# Minibinder edits against an Aeropyrum FUR family transcriptional regulator

Target, a FUR family transcriptional regulator from Aeropyrum: MDDKQLYQVLNMIRKRGMRLTPQRVALVKYVLGNVEKHESLREIHEKISRDMPGISVSTVYHTLKLLEELGFIKTFEINGKIHIDRPHFHINLHCLDTGKITDMDVDLGGIAEKLGESGLKIRNIIVEVENCDQSQGKHE

Starting minibinder: MKKISKLMDLKFDANANRLLSLGDEAENADEEEKKEILKILDEMEEDIDAGFKKMKDFLDKFPDKEAKKQKKVLKEMKKLLKEMIKIIKKMIKQ

Co-folded model of the target and the binder:
Amino acid sequence: MDDKQLYQVLNMIRKRGMRLTPQRVALVKYVLGNVEKHESLREIHEKISRDMPGISVSTVYHTLKLLEELGFIKTFEINGKIHIDRPHFHINLHCLDTGKITDMDVDLGGIAEKLGESGLKIRNIIVEVENCDQSQGKHE
Amino acid sequence: MKKISKLMDLKFDANANRLLSLGDEAENADEEEKKEILKILDEMEEDIDAGFKKMKDFLDKFPDKEAKKQKKVLKEMKKLLKEMIKIIKKMIKQ
């Protein structure tokens, strides 16, 4: 997490006339430093509650939406649960066996071409996979 | 405990806003102005330490669970403000 990025976000919040509550500042710092973990709203709330008891889920949700509006994160939904993500385009790999979400560098090939021909822009790609723990023992 | 929690939030908001404003001033500051801003940041850090110590000493008088929660929040508030000071000092020195 870039220290200048934290300053920039907090300054944008201040210039919008929003109060800099300790809960909001702590959330911004945590989220910007941990975006690559693809944590859910619930997981973020649990982590922050350790240092900021009494923070509401609503506060976490609205802070995440603010960060998305400002362009510092993306959010996406899996099974009705909101997760955070880096703002750059990539593929999110969702392992159904473990529940783990990771980034994947994959060539989209003709899929991207066909969508572009229709003037459509991809917002998110989520690929669901099984058998994630079999990397050492491949079967035919 | 409600009044001390509100005071803590107001002190945090005031300090955070002043710190970010000083960061903005430093972006267009000459070397003499940057030295003065660094001096102000040092004074703010001392004031933050002293003010938060007074609030902690007040909370230490109350052994209940709510006072313990407020002391935990107070510690995190102080940590966040000091981190902001370090960030702004780093930006000035670049």

All structures and effects on binding reported here were computed, not measured.

Design 1. Leu20Gln/Leu80Met was strongly disfavored by the calculation, and the starting binder remained the parent sequence. Binder Leu20, in helix 1, had packed against target Tyr7, Leu10, Asn11 and Arg14, and Leu80, in helix 3, against target Val25 and Ala26. The edited binder could not be placed reliably. A polar amide may suit the first patch poorly, but either edit could have been responsible.

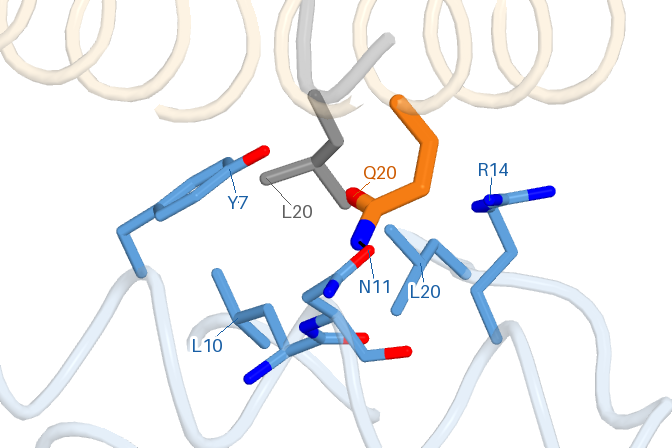
Leu20Gln beside target Tyr7, Leu10, Asn11 and Arg14, with the old side chain gray, the new one orange and target residues blue. Throughout, dashed lines are the polar contacts of just the one model drawn; only those that persist from model to model count as bonds in the text.

Design 2. Asn17Ser/Ile88Leu left predicted binding about unchanged and was not kept. In helix 1, Asn17 had rested against target Arg14, whereas Ser17 hydrogen-bonded to it through the backbone. Position 88, in helix 3, only grazed target Tyr7 with either side chain. Binder Ser21 gained a hydrogen bond to Arg14, perhaps offsetting the bonds that binder Asp24 lost to target Tyr7 and Lys15.

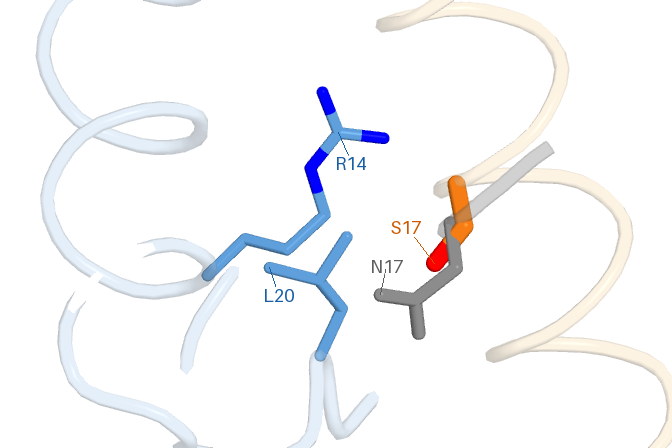
Asn17Ser with target Arg14 and Leu20.

Design 3. Phe12Trp/Asn17Tyr came out level with the parent sequence, which stayed in place. Phe12, in helix 1, had covered target Leu20, Thr21, Pro22 and Val25. Tryptophan kept the packing on Thr21, Pro22 and Val25 and hydrogen-bonded to the backbone of target Leu20. Tyr17 left target Arg14 to pack on that leucine and bond to its backbone. This surface apparently had room for larger rings.

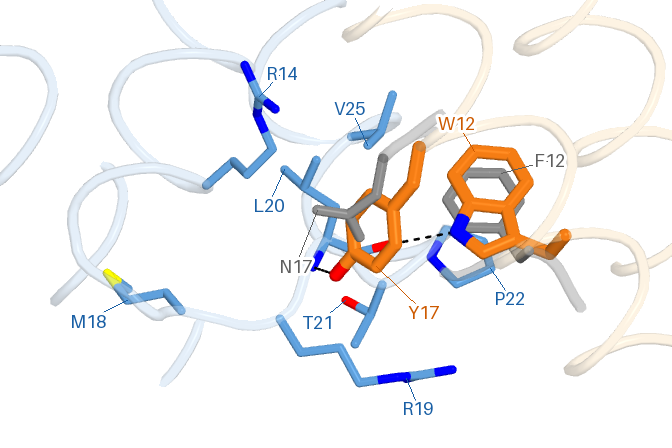
Phe12Trp/Asn17Tyr with target Arg14, Arg19, Leu20, Thr21, Pro22 and Val25.

Design 4. With Phe12Leu/Ile88Val, predicted binding was much weaker, and the edits were dropped. Leu12 touched the same target residues as phenylalanine, and Val88 still only brushed target Tyr7, so the contacts did not explain the loss. A flat ring may cover target Pro22 and Val25 better than a smaller, branched side chain.

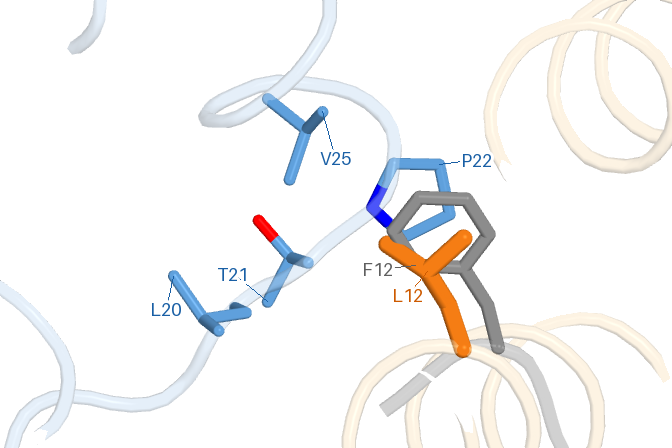
Phe12Leu against target Leu20, Thr21, Pro22 and Val25.

Design 5. Leu80Asn/Ile88Val made no appreciable difference to the calculation and was not adopted. Asn80 kept leucine's contact with target Val25, gave up Ala26 and hydrogen-bonded to Lys29, suggesting that a polar group can find a partner here. Val88 had no lasting contact. Its tolerance in this pair pointed to Phe12Leu as the likelier cause of the loss in design 4.

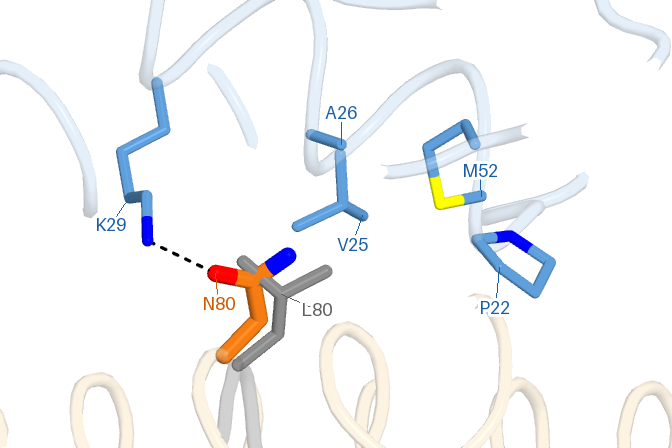
Leu80Asn near target Val25, Ala26 and Lys29.

Design 6. The modelled interface deteriorated sharply with Leu20Asn/Asp24Glu, and the parent sequence was retained. Asp24, in helix 1, had hydrogen-bonded to target Tyr7 and Asn11 and formed salt bridges with Arg14 and Lys15, next to the patch covered by binder Leu20. No dependable binding geometry emerged. As in design 1, an amide had replaced the leucine, although the longer acid could also have disturbed the polar network.

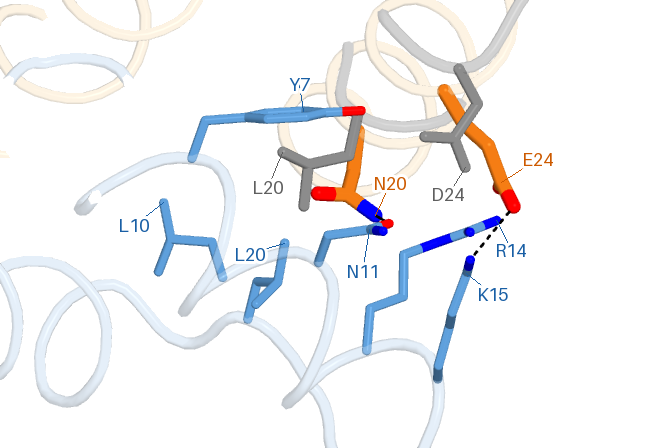
Leu20Asn/Asp24Glu with target Tyr7, Leu10, Asn11, Arg14 and Lys15.

Design 7. Asn17Glu/Lys72Glu fell far behind in the prediction and was discarded. Glu17 added a salt bridge to the existing contact with target Arg14. In helix 3, Glu72 lost the lysine's hydrogen bond to the backbone of target Arg50, and binder Val73 came off target Met52. An extra acid near target Asp51 may have been repelled, though the pair did not isolate that effect.

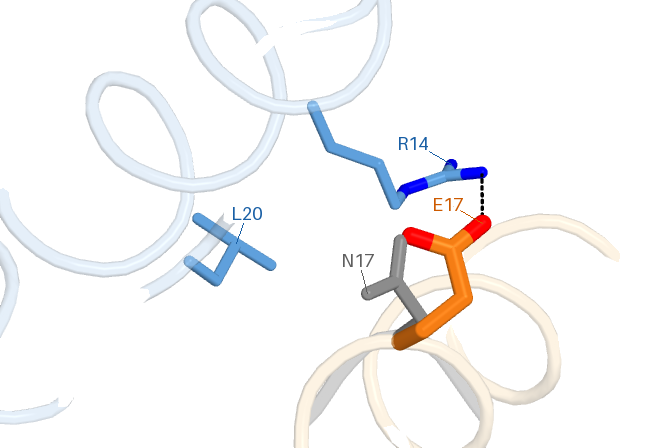
Asn17Glu with target Arg14 and Leu20.

Design 8. Lys72Tyr/Glu76Arg was computed to be neutral and was not carried forward. Glu76, in helix 3, had sat against target Met52 and the like-charged Asp51; arginine formed a salt bridge with Asp51 and still packed on Met52. Tyr72 hardly reached the target, and binder Val73 again lost Met52. Better charge pairing may have balanced these losses.

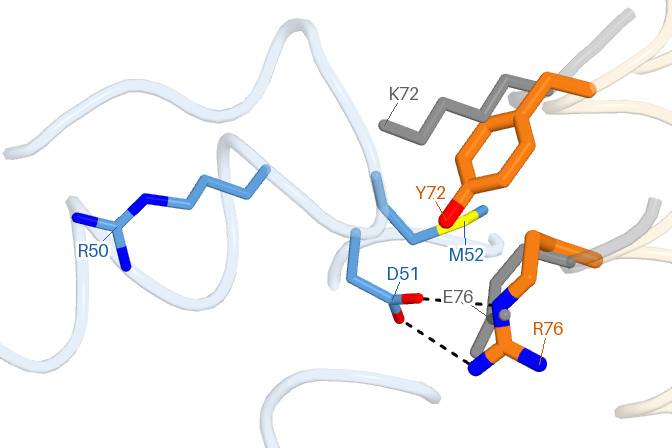
Lys72Tyr/Glu76Arg beside target Arg50, Asp51 and Met52.

Design 9. Asp13Glu/Gln94Glu was favored by the calculation and became the parent sequence. Asp13, in helix 1, had leaned on target Arg19 and hydrogen-bonded to the backbone of target Leu20. The longer glutamate formed a salt bridge with Arg19 and packed on target Leu20 and Thr21, while binder Phe12 lost touch with that leucine. Terminal residue 94 had no stable contact before or after, making Glu13 the more plausible contributor, though the edits were not separated.

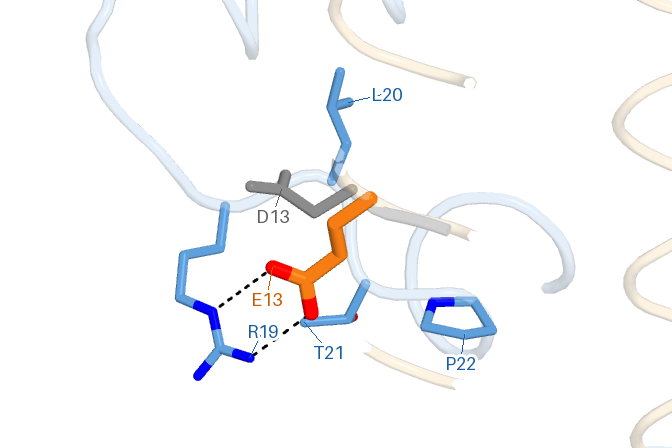
Asp13Glu with target Arg19, Leu20, Thr21 and Pro22.

Design 10. Phe12Tyr/Ile87Val was computed to be highly unfavorable and was rejected. Phe12 had packed on target Thr21, Pro22 and Val25, and Ile87, in helix 3, on target Asp3 and Leu6. The prediction gave no trustworthy arrangement of the complex. Since tryptophan had been tolerated at position 12, size alone seemed an unlikely cause; the tyrosine hydroxyl or the shorter Val87 might have been responsible.

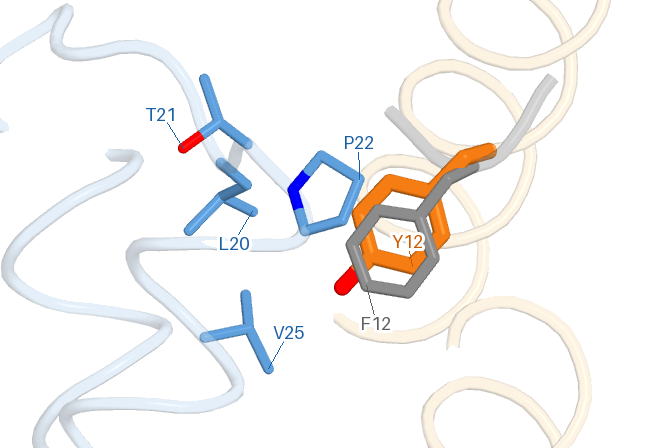
Phe12Tyr with target Leu20, Thr21, Pro22 and Val25.

Design 11. Predicted binding was far weaker for Phe12Ile/Met91Val, so the parent sequence stood. Ile12 held on to target Pro22 but lost Thr21 and Val25. Near the end of helix 3, Val91 no longer reached target Tyr7, on which methionine had packed. Both smaller side chains left surface uncovered, and the result agreed with design 4 in suggesting that an aliphatic residue replaces Phe12 poorly.

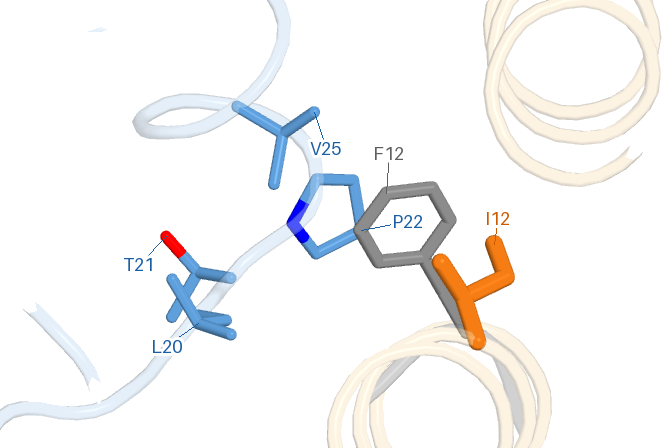
Phe12Ile near target Leu20, Thr21, Pro22 and Val25.

Design 12. The modelled interface improved with Ala16Ile/Glu76Thr, and this became the new parent sequence. Ile16, in helix 1, packed on target Leu20 as alanine had, but offered more nonpolar surface. Thr76 kept the packing on target Asp51 and Met52, removed the like-charge pairing and hydrogen-bonded to the Asp51 backbone. Binder Met84 shifted from target Leu10 to Leu6 and Tyr7. Either edit could have helped; removing the acid had brought no net gain in design 8.

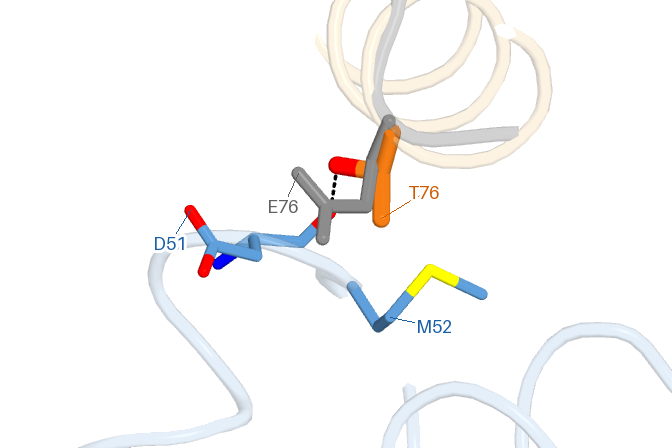
Glu76Thr against target Asp51 and Met52.

Design 13. Leu20Glu/Lys69His came out far behind in the prediction and was set aside. Glu20 kept the leucine's neighbors and added a hydrogen bond to the backbone of target Asn11. His69, in helix 3, packed on target Pro53 as lysine had. No lost contact accounted for the result, but partly burying a charge against target Tyr7 and Leu10 could be costly, in line with the earlier polar replacements.

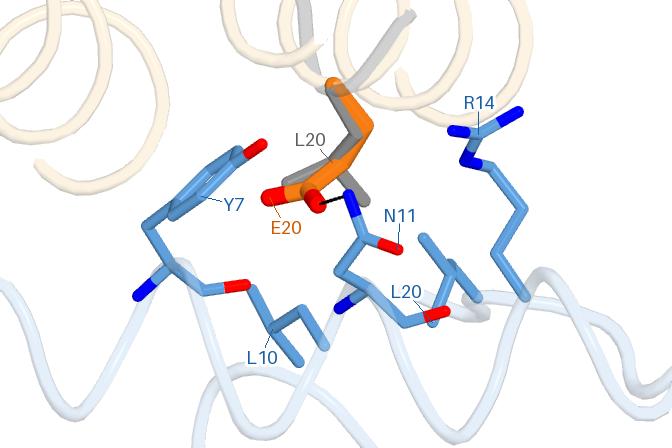
Leu20Glu among target Tyr7, Leu10, Asn11 and Arg14.

Design 14. The calculation disfavored Glu13Tyr/Met91Ala, and neither edit was kept. Tyr13 packed on target Arg19 but lost the salt bridge and the contacts with target Leu20 and Thr21. Ala91 was too short to reach target Lys4 and Tyr7, both touched by methionine in the parent sequence. Contacts thinned on both helices, so the cost could not be assigned to one edit.

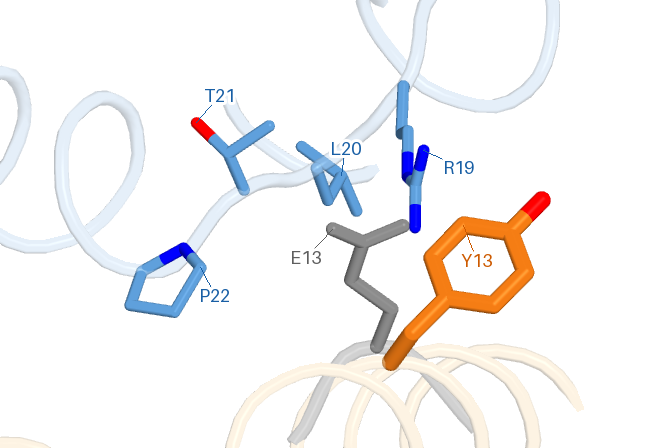
Glu13Tyr with target Arg19, Leu20, Thr21 and Pro22.

Design 15. Leu20Ile/Glu83Trp neither strengthened nor weakened predicted binding appreciably, and the parent sequence was retained. Ile20 preserved the leucine's packing, as might be expected of a similar hydrophobe. In helix 3, Trp83 traded the salt bridge with target Lys29 for a hydrogen bond to Asp3 and packing across Asp3, Leu6, Leu10 and Lys29. Binder Met84 and Ile87 lost target Leu6, and binder Lys90 lost its salt bridge to Asp3, so the ring seemed to displace contacts as well as add them.

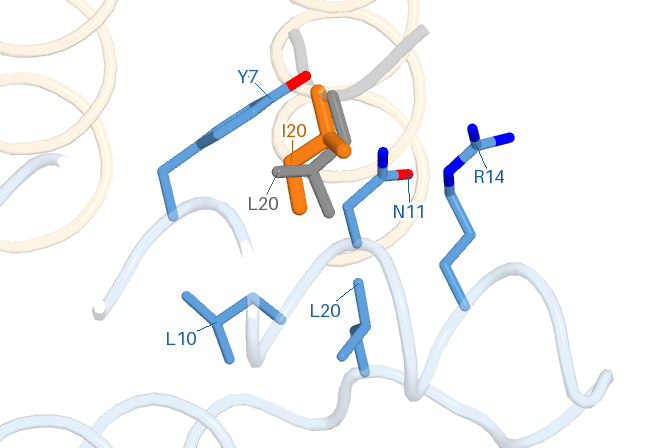
Leu20Ile among target Tyr7, Leu10, Asn11 and Arg14.

Design 16. The modelled interface held steady with Asp24Asn/Met77Glu, which was not adopted. Asn24 retained the hydrogen bonds to target Tyr7 and Asn11 but not the salt bridges to Arg14 and Lys15, while binder Asn17 and Ser21 picked up hydrogen bonds to Arg14. Glu77, in helix 3, packed on target Pro22 like methionine. The charge at position 24 thus appeared dispensable.

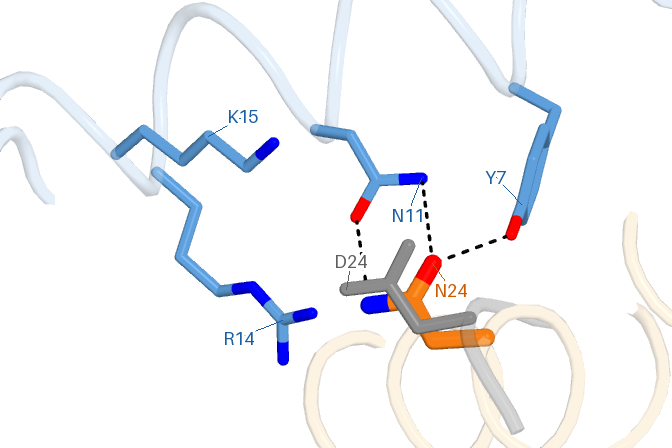
Asp24Asn with target Tyr7, Asn11, Arg14 and Lys15.

Design 17. Leu20Val/Glu27Asn tied with the parent sequence in the prediction and did not replace it. Although smaller than leucine, Val20 still packed on target Tyr7, Leu10, Asn11 and Arg14. In helix 1, Glu27 had only skimmed target Lys4 and Tyr7, whereas Asn27 hydrogen-bonded to Tyr7. A branched hydrophobe again seemed sufficient at position 20.

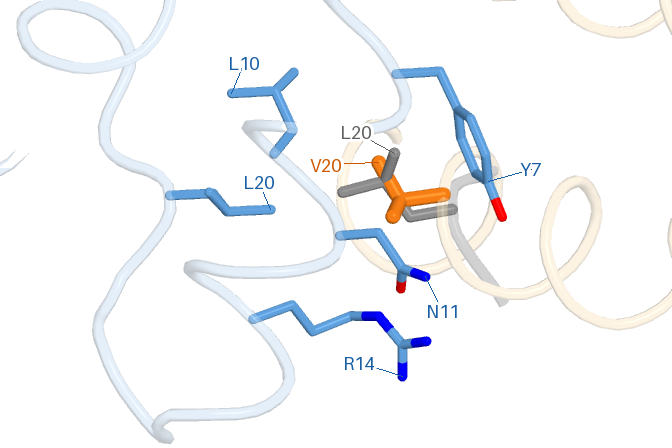
Leu20Val among target Tyr7, Leu10, Asn11 and Arg14.

Design 18. Leu20Met/Leu80Tyr gave weaker predicted binding and was dropped. Met20 kept the leucine's contacts, and Tyr80 likewise stayed on target Val25, Ala26 and Lys29. Nearby, however, binder Lys72, Thr76 and Glu83 lost packing on target Pro53, Asp51 and Lys29, respectively. The bulky ring may have nudged helix 3 away, although a cost from the flexible methionine could not be excluded.

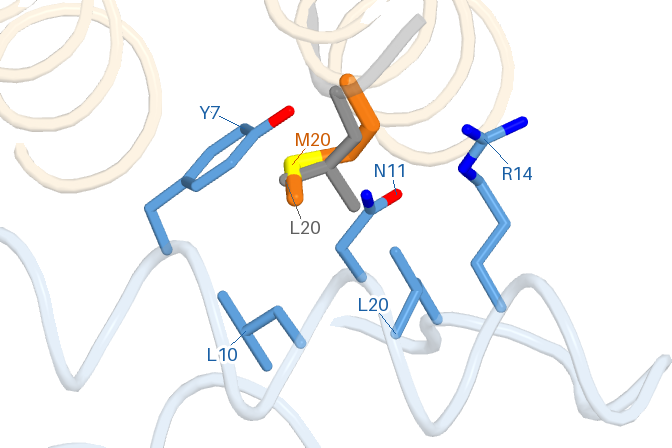
Leu20Met among target Tyr7, Leu10, Asn11 and Arg14.

Design 19. Glu13Met/Glu83Asp was neither favored nor disfavored by the calculation, and the parent sequence was kept. Met13 lost the salt bridge to target Arg19 but still packed on target Leu20 and Thr21. Asp83 kept the salt bridge to target Lys29 without glutamate's packing. Taken with design 14, this suggested that reaching target Leu20 and Thr21 mattered more at position 13 than charge did.

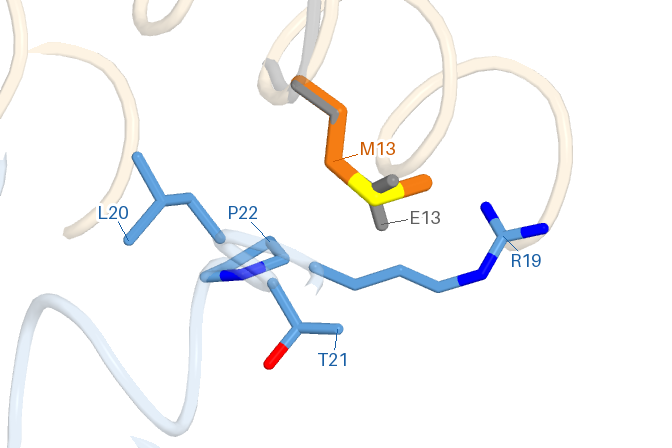
Glu13Met with target Arg19, Leu20, Thr21 and Pro22.

The best sequence overall was design 12, carrying Asp13Glu/Ala16Ile/Glu76Thr/Gln94Glu. It came out far ahead of the starting binder in the prediction, with a confidently modelled interface.

Final minibinder: MKKISKLMDLKFEANINRLLSLGDEAENADEEEKKEILKILDEMEEDIDAGFKKMKDFLDKFPDKEAKKQKKVLKTMKKLLKEMIKIIKKMIKE

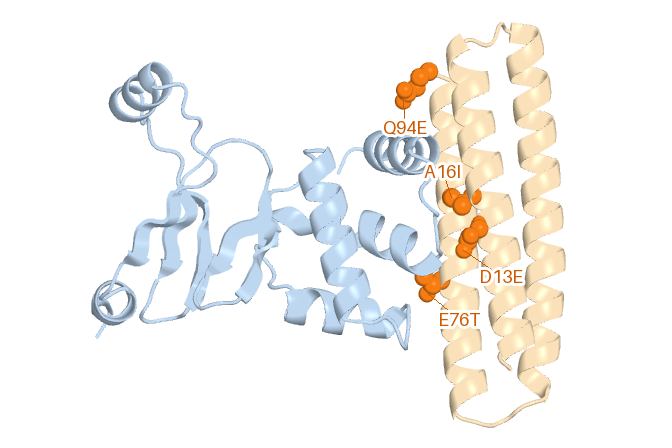
The whole final complex, with the target pale blue, the binder pale orange and side chains that differ from the start as orange spheres.

The predictions favored a binder whose helices 1 and 3 lie across the target, with positions 12 and 20 as the apparent anchors. Position 12 did best with phenylalanine or tryptophan over target Thr21, Pro22 and Val25; designs with leucine, isoleucine or tyrosine fared much worse. Position 20 suited leucine, isoleucine or valine against target Tyr7, Leu10, Asn11 and Arg14, and every design with an amide or acid there fell far behind. Because edits came in pairs, these preferences remain inferences.

Around the anchors, the calculation favored a long, flexible side chain at 13 reaching target Leu20 and Thr21, isoleucine at 16 on the same leucine, and threonine at 76 beside target Asp51 and Met52. Position 24 accepted aspartate or asparagine, hydrogen-bonded to target Tyr7 and Asn11. Position 83 was tolerant, and extra salt bridges did not reliably improve predicted binding. The computed results argued, more tentatively, for avoiding an acid at 72, a bulky ring at 80, and shorter replacements for binder Ile87 and Met91, which covered the start of the target's first helix.